# Interface edits in a minibinder against a Campylobacter fetus thioredoxin-related protein

The starting design is a 71-residue minibinder that sits with its first and third helices against a thioredoxin-related protein from Campylobacter fetus.

Target sequence: MRKSIISRLLMFFVFATNMFAFEKPIFLLLYTDTCPHCQSFLNNTMSDISVKNILSNFEVEAINVNKQQYVPYDIDFTGTVPSIHLLDSNHVQMANTLTGNIPAQELVPALNKFLNLYSQYRSSVK

Starting binder sequence: QILSPSEQAERAYEVMKSLYDQFLKLANPEQAETLDSLFERYVKAYKEGDREEAKKLRRELWNEFFKIQDN

The predicted pose of the binder on its target:
């Protein structure tokens, strides 16, 4: 009986602390159909299990810049694709743009550094 | 929702101000001087509507935040 109650309280406490978690940041990918680096990035890096795991902390968005009339956000896009923009929940860019066919072993640490910065930001918003 | 250009600039300023305040607490004295200089120039560019200079200074501020994060 006591072990069951403690187990339920621990599960509730973990759930309650997760309920105070901040809104997820946005991982925005800009790409084109005719970009070989974009195909490699989508097929290899974005398929990597470590990348998928860390991206579960993000809302993931993708825009094919050849098929959209314009990018509707004020982001630091230089025209080079693939282009990765790390945004807050209101689509405000919060870190340097990442460009090119970035391998998973480089992307995961970069996303971890961003999530730490995002945590600092969200801890100051009241 | 899509923010107007002025609303996006204001939101970007609010984000940068919040990060600046937080990272200033973590910075060593040399880093704090760098942050203060960059942020002052960023605020000036933002208030003057110099969008490209504001973007450049945001890049420099982000680089400095990541350095301080590595302290």
């Amino acid at each position: 009986m006591r072990k069951s109650i403690i187990s339920r309280l621990l599960m509730f406490f973990v759930f309650a602390t997760n309920m105070f978690a901040f809104e997820k940041p946005i991982f925005l990918l800009l790409y084109t159909d005719t970009c070989p680096h974009c195909q490699s990035f989508l097929n290899n890096t974005m398929s990597d299990i470590s990348v998928k795991n860390i991206l579960s902390n993000f809302e993931v968005e993708a825009i094919n810049v050849n098929k959209q009339q314009y990018v509707p956000y004020d982001i630091d896009f230089t025209g080079t694709v693939p282009s990765i923009h790390l945004l807050d929940s209101n689509h405000v860019q919060m870190a340097n743009t990442l460009t090119g066919n970035i391998p998973a072993q480089e992307l995961v640490p970069a996303l971890n550094k961003f999530l730490n910065l995002y945590s600092q930001y969200r801890s100051s918003v009241k | 929702q899509i923010l107007s250009p002025s609303e996006q600039a204001e939101r970007a300023y609010e984000v940068m101000k919040s990060l600046y305040d937080q990272f200033l607490k973590l910075a060593n004295p040399e880093q704090a001087e760098t942050l203060d200089s960059l942020f002052e120039r960023y605020v000036k560019a933002y208030k003057e509507g110099d969008r490209e200079e504001a973007k450049k200074l945001r890049r420099e501020l982000w680089n400095e935040f990541f350095k301080i994060q590595d302290n």

Every structure, gain, loss and neutral result described here is a computational estimate, not a measurement.

On binder helix 1, Val15, Ser18, Leu19, Gln22 and Phe23 face a helical stretch of the target that carries Leu117, Gln120, Tyr121 and Ser124. On helix 3, Arg51, Lys55 and Arg59 form salt bridges with an acidic target loop containing Asp74 and Asp76, while Trp62 lies along another target loop, Gln93 to Asn96. Residues numbered above 71 always belong to the target. Each variant is made from, and compared with, the best binder so far, called the incumbent.

(1) Phenylalanine in place of Lys55, with leucine in place of Trp62, is expected to help. Lys55 pairs with the target's Asp74 and hydrogen-bonds to the Ile75 backbone, whereas the new ring lies across Asp74, Ile75 and Asp76. Leu62 still covers Met94, Ala95 and Asn96, but lacks the tryptophan's contact with Gln93 and its bond to the Met94 backbone. The binder's Arg58 now pairs with Asp74 and Arg59 gains a backbone hydrogen bond with Asn96, which may offset the polar losses. Both edits enter the incumbent, their separate contributions unknown.

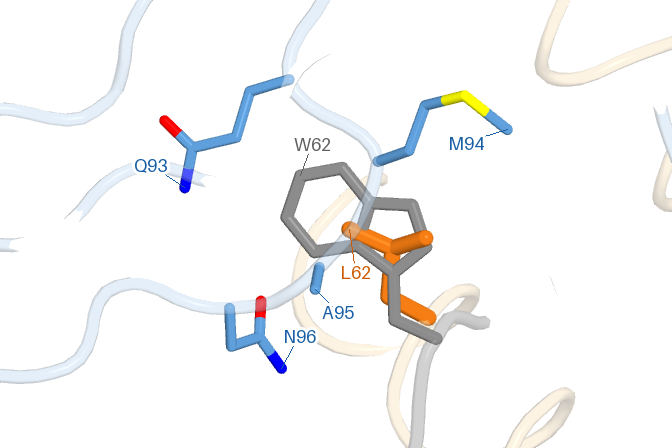
Leucine in place of Trp62 beside target Gln93 to Asn96, with the old side chain gray, the new one orange and target residues blue. Throughout, dashed lines are the polar contacts of just the one model drawn; a bond that most other predictions lack is treated as absent in the text.

(2) Aspartate in place of Leu62 is expected to hurt severely. The leucine rests on the target's Met94, Ala95 and Asn96, and with aspartate the binder cannot be placed reliably. A likely reason is the cost of burying a charge against a largely nonpolar patch.

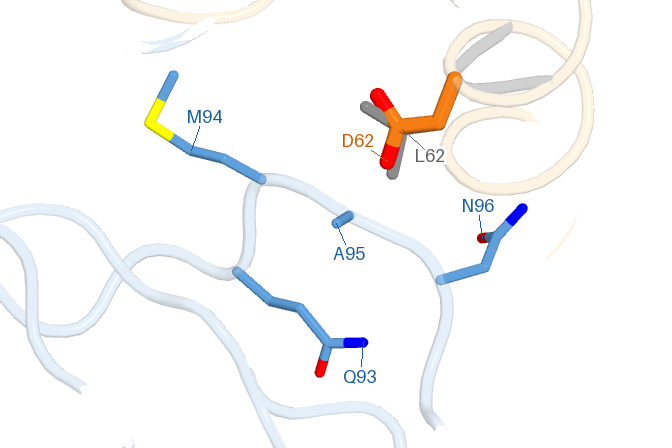
Aspartate in place of Leu62, overlaid on the earlier pose, with target Gln93 to Asn96.

(3) Proline in place of Leu3 is expected to help, and it is carried forward. Neither residue holds a contact with the target, so the effect appears indirect, perhaps a stiffening of the binder's N-terminal loop. Nearby, Ile2 settles against the target's Pro72 and Gln8 bonds to that proline's backbone. Farther off, Gln22 gains contact with Gln120, while Leu62 leaves Asn96.

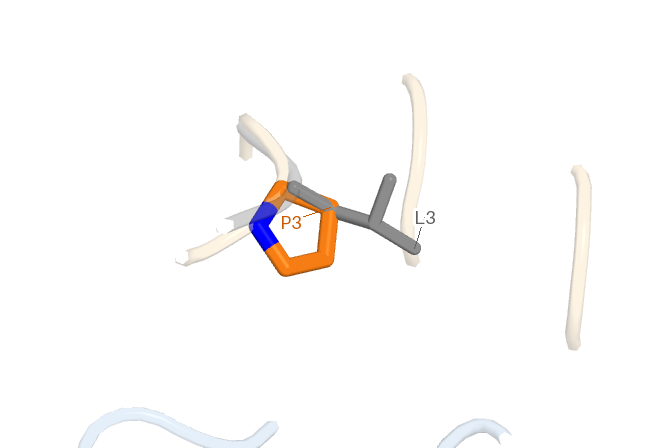
Proline in place of Leu3, with no target residue near enough to draw.

(4) With phenylalanine in place of Leu62, little change is expected. The ring covers the target's Met94 and Ala95 just as leucine does, and the binder's Arg58 adds a bond to the Gln93 backbone. The patch seems to accept either hydrophobic shape, and the incumbent keeps leucine.

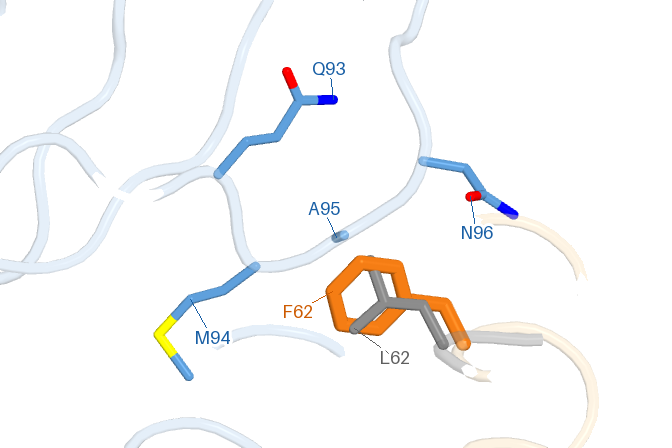
Phenylalanine in place of Leu62, beside target Gln93 to Asn96.

(5) Methionine in place of Ile2, leucine in place of Phe55 and glutamate in place of Arg59 are together expected to hurt greatly. Glu59 puts a negative charge beside the target's Asp76, where arginine makes a salt bridge, and Leu55 only grazes the loop that phenylalanine covers. Met2 shifts from the target's Pro72 to its Tyr70, and other binder contacts move toward Tyr73. Charge repulsion and thinner packing are plausible causes, though neither is isolated.

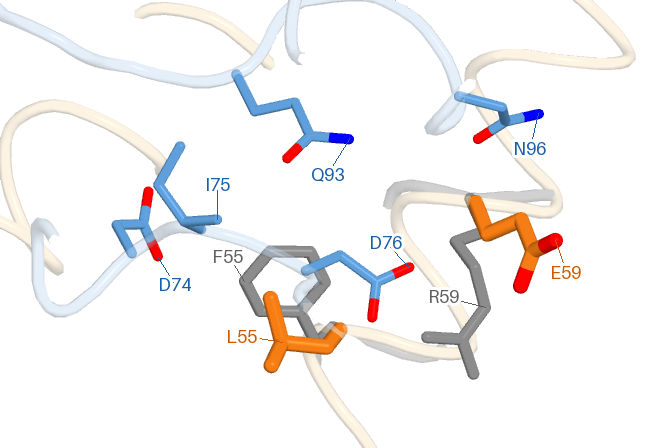
Glutamate in place of Arg59 and leucine in place of Phe55, with target Asp74 to Asp76, Gln93 and Asn96.

(6) Isoleucine in place of Arg58, combined with tyrosine in place of Gln69, is expected to hurt badly. In the incumbent, Arg58 pairs with the target's Asp74, and Gln69 lightly brushes Lys113, Asn116 and Leu117. The variant removes a charge at one site and adds bulk at the other, but it yields no dependable structure to show which matters.

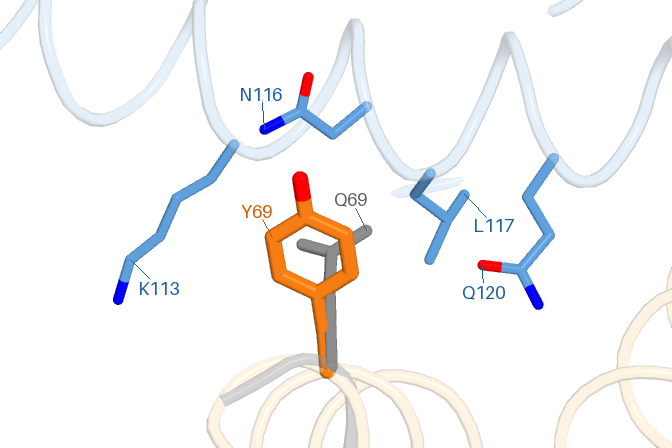
Tyrosine in place of Gln69, overlaid on the earlier pose, with target Lys113, Asn116, Leu117 and Gln120.

(7) A variant with valine in place of Ile2 and serine in place of Arg58 is expected to hurt binding. Val2 loses the contact with the target's Pro72, and position 58 trades its salt bridge with Asp74 for packing and a hydrogen bond at Tyr121. The whole binder sits differently, so the new bond is not an addition to the old interface.

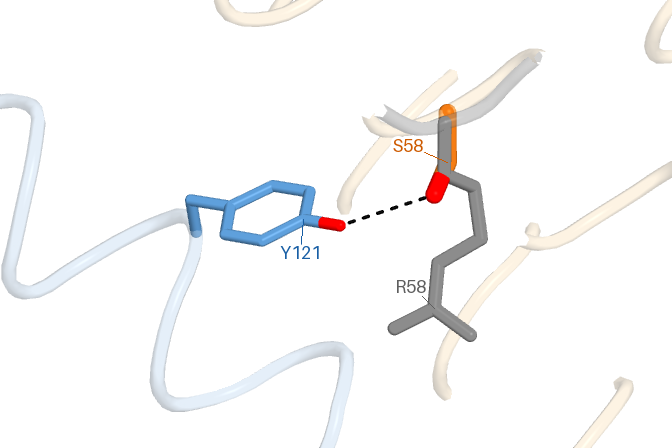
Serine in place of Arg58 beside target Tyr121, with the old binder overlaid on the new pose.

(8) Leucine in place of Phe23 is expected to be neutral. The phenylalanine lies against the target's Leu117 and Gln120, which the smaller leucine scarcely reaches. A new hydrogen bond from the binder's Gln69 to Gln120 may compensate, or the ring may simply contribute little. The incumbent stands.

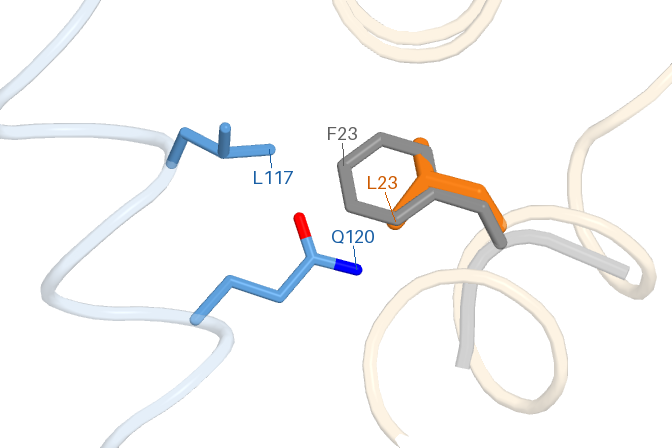
Leucine in place of Phe23, beside target Leu117 and Gln120.

(9) For leucine in place of Ile2, no appreciable change is expected, and the edit is not kept. Both isomers rest on the target's Pro72, which suggests that either branching pattern serves. The binder's Gln22 loses its bond to the Gln120 backbone at no evident cost.

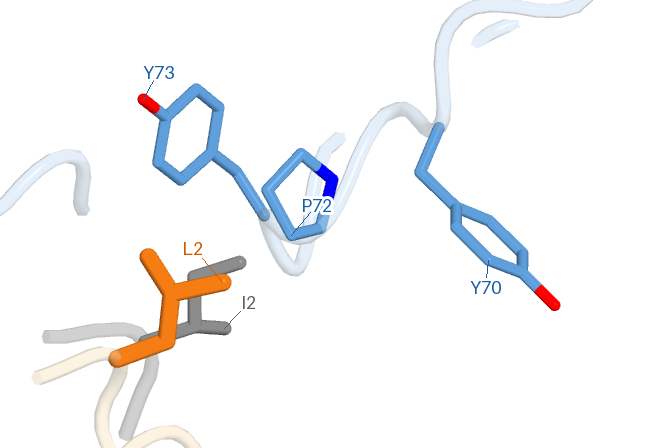
Leucine in place of Ile2, beside target Tyr70, Pro72 and Tyr73.

(10) Methionine in place of Phe23 is expected neither to help nor to hurt. It keeps the contact with the target's Gln120 but loses Leu117, and the binder's Gln69 again bonds to Gln120. Position 23 thus appears not to need a ring, although phenylalanine stays in the incumbent.

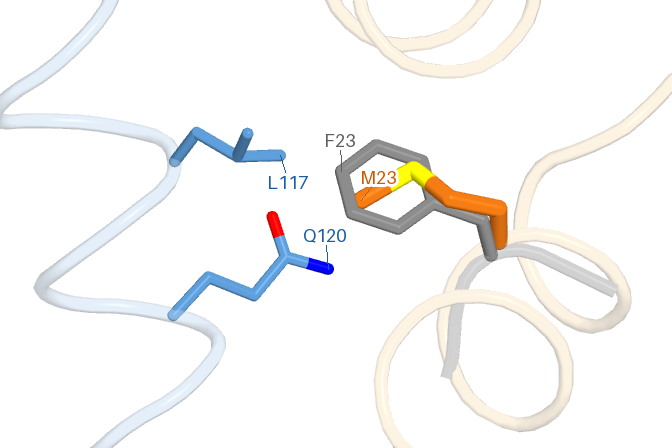
Methionine in place of Phe23, beside target Leu117 and Gln120.

(11) Combining methionine in place of Leu19, threonine in place of Arg58 and histidine in place of Gln69 is expected to hurt severely. The edits alter the packing against the target's Leu117 and Tyr121, a salt bridge to Asp74 and a glancing contact near Asn116. No reliable arrangement emerges, so contacts cannot explain the result. Variant 6 also alters positions 58 and 69, which casts suspicion on the pair without singling out either.

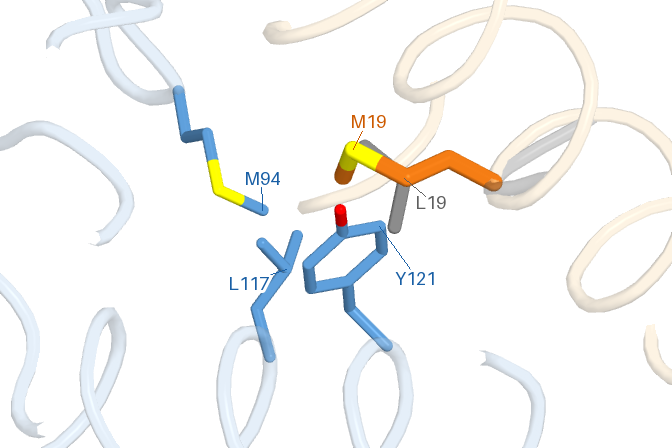
Methionine in place of Leu19, overlaid on the earlier pose, with target Met94, Leu117 and Tyr121.

(12) Methionine in place of Ala12, serine in place of Val15 and methionine in place of Leu19 are expected to hurt by a wide margin. Met12 meets the target's Val92 more fully, and Met19 covers Met94 as well as Leu117 and Tyr121. Val15 nestles among Val92, Met94 and Tyr121, where serine hydrogen-bonds to Asp88 and Tyr121. Elsewhere, the binder's Ser18 and Gln22 lose their bonds to Ser124, and Phe55 leaves Asp76. The serine's bonds may not repay the cost of stripping water from its hydroxyl, though Met19, shared with variant 11, could also be responsible.

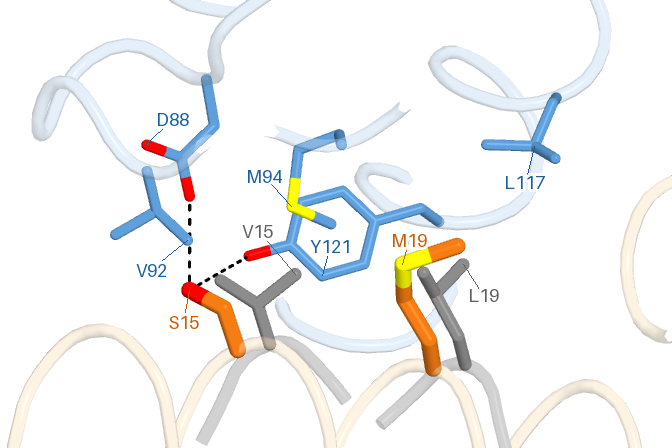
Serine in place of Val15 and methionine in place of Leu19, with target Asp88, Val92, Met94, Leu117 and Tyr121.

(13) Phenylalanine in place of Arg11, together with tyrosine in place of Leu62, is expected to hurt. Phe11 leans on the target's Asn90, which arginine only skims. Tyr62 retains Met94 and Ala95 and reaches Gln93, bonding to its backbone, while the binder's Gln8 loses its bond to Pro72. That loss, or a hydrophobic ring at the polar rim near Asn90, may outweigh the added contacts.

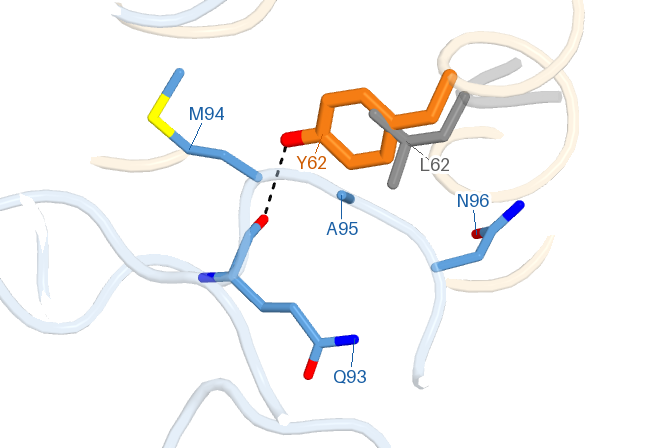
Tyrosine in place of Leu62, beside target Gln93 to Asn96.

(14) Serine in place of Arg59 and leucine in place of Asn63 are expected to hurt greatly. Ser59 hydrogen-bonds to the target's Asn96 but cannot replace the salt bridge to Asp76. Leu63 lacks the amide that bonds to Asn96 and hardly meets that residue. Taken with variant 5, this suggests that the Asp76 pairing matters, although Arg59 is not edited alone in either.

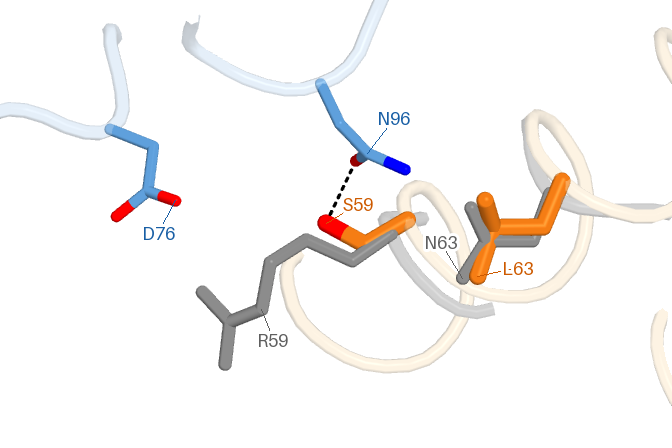
Serine in place of Arg59 and leucine in place of Asn63, with target Asp76 and Asn96.

(15) On its own, leucine in place of Gln8 is expected to hurt. The glutamine hydrogen-bonds to the target backbone at Pro72 and Asp74, whereas leucine keeps only the packing against Asp74. The exposed loop backbone apparently needs a polar partner, and new bonds from the binder's Arg11 and Arg58 to the Asn90 and Gln93 backbones do not make up the difference.

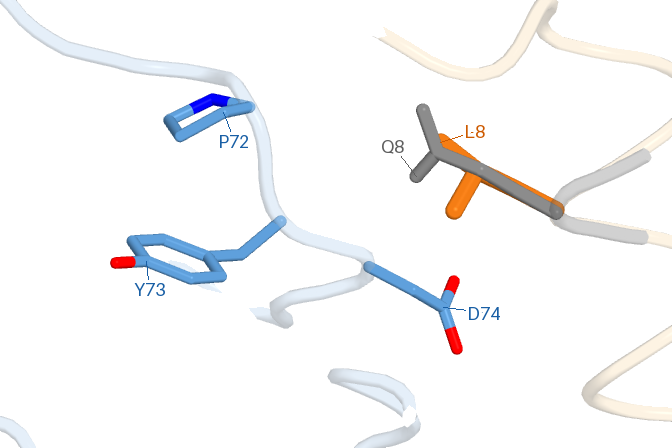
Leucine in place of Gln8, beside target Pro72, Tyr73 and Asp74.

(16) Lysine in place of Pro5, valine in place of Ser18 and isoleucine in place of Gln22 are expected to help, and all three join the incumbent. Position 5 makes no lasting target contact in either form. Val18 gives up a hydrogen bond to the target's Ser124, keeps Tyr121 and reaches Val125. Ile22 still lies against Gln120 and Ser124, without the glutamine's bonds to them and to Ser123. The binder's Phe23 leaves Gln120, while Gln69 bonds to it and to the Lys113 and Leu117 backbones. Nonpolar packing may suit this target helix better than exposed hydrogen bonds do, but no single edit can be credited.

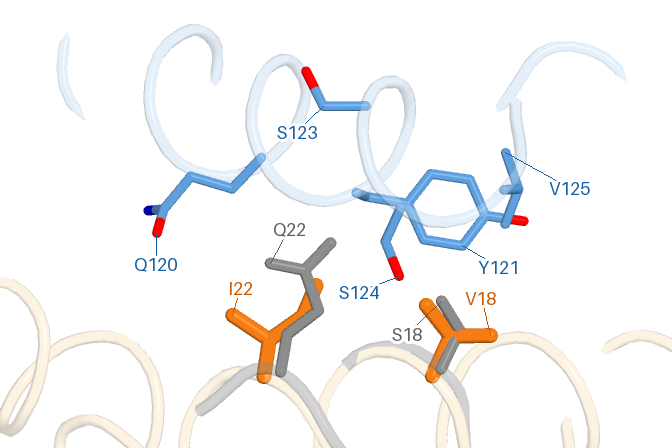
Isoleucine in place of Gln22 and valine in place of Ser18, with target Gln120, Tyr121 and Ser123 to Val125.

(17) Leucine in place of both Arg11 and Ile22 is expected to hurt severely. In the incumbent, Arg11 just reaches the target's Asn90 and Val92, and Ile22 rests on Gln120 and Ser124. The variant's placement is too uncertain for contacts to supply a reason. As in variant 13, Arg11 becomes hydrophobic, so it may matter more than its light contacts imply, though shape at position 22 could also count.

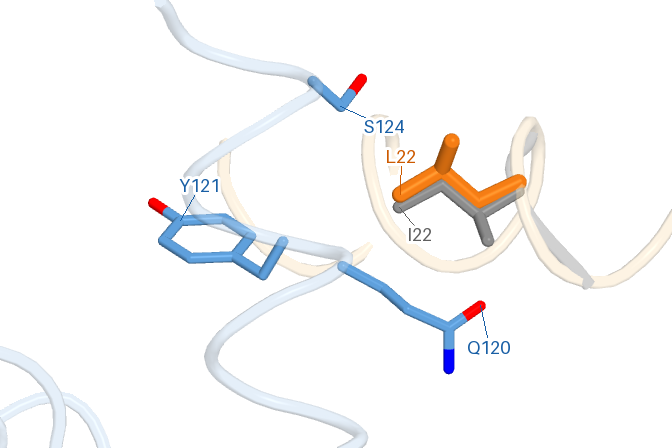
Leucine in place of Ile22, overlaid on the earlier pose, with target Gln120, Tyr121 and Ser124.

(18) With tyrosine in place of Phe23, glutamine in place of Arg58 and tyrosine in place of Leu62, essentially no change is expected, and the incumbent stands. Tyr23 stays on the target's Leu117 and adds a hydrogen bond to Gln120. Tyr62 keeps Met94 and Ala95, reaches Leu117 and bonds to the Gln93 backbone. Gln58 forfeits the salt bridge to Asp74, and the binder's Leu19 and Gln69 leave Met94 and Leu117, respectively. Gains and losses may cancel, but in this setting Arg58 is replaceable and Tyr62 is tolerated.

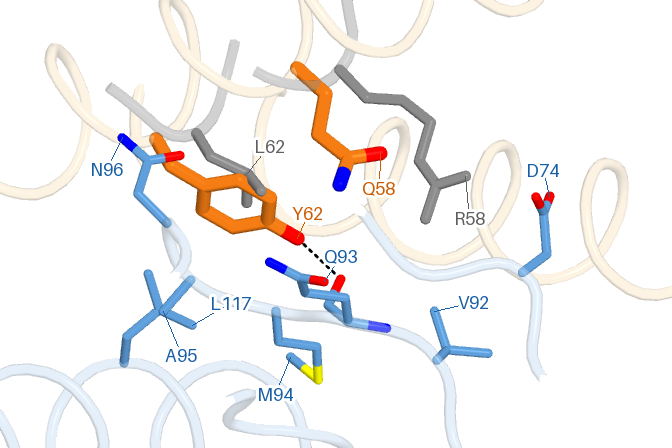
Tyrosine in place of Leu62 and glutamine in place of Arg58, with target Asp74, Val92 to Asn96 and Leu117.

The best design overall is variant 16, which differs from the start by Pro3, Lys5, Val18, Ile22, Phe55 and Leu62. Together these edits are expected to help greatly, and the interface is modelled with confidence.

Final binder sequence: QIPSKSEQAERAYEVMKVLYDIFLKLANPEQAETLDSLFERYVKAYKEGDREEAFKLRRELLNEFFKIQDN

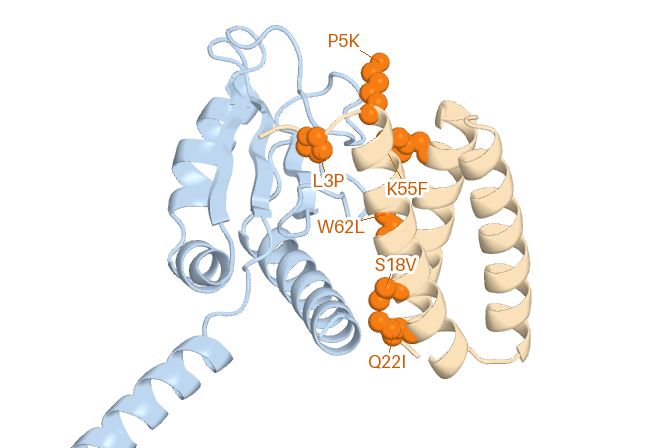
The final complex, with the target pale blue, the binder pale orange and side chains that differ from the start as orange spheres.

At the target's acidic loop, the predictions favor positive charge from binder Arg51 and Arg58 toward Asp74 and from Arg59 toward Asp76, with a phenylalanine at 55 lying across the loop and a glutamine at 8 bonding to its backbone. Over the target's Met94 and Ala95, they favor leucine or phenylalanine at 62. Along the surface formed by Val92, Met94 and the target helix, they favor aliphatic side chains at binder positions 15, 18, 19 and 22, although that evidence comes from combined edits. The binder's Phe66, Gln69 and Asp70 complete the interface around Lys113 and Leu117 with packing, hydrogen bonds and a salt bridge, but none is tested alone. Proline is favored at 3, position 2 accepts isoleucine or leucine, and position 23 accepts several sizeable hydrophobic residues.

The clearest things to avoid are a negative charge at 62 and a side chain at 8 that cannot hydrogen-bond. Combined edits also argue against an acidic or short residue at 59, serine at 15, methionine at 19, hydrophobic residues at 11 or 63, and replacing Arg58 and Gln69 together.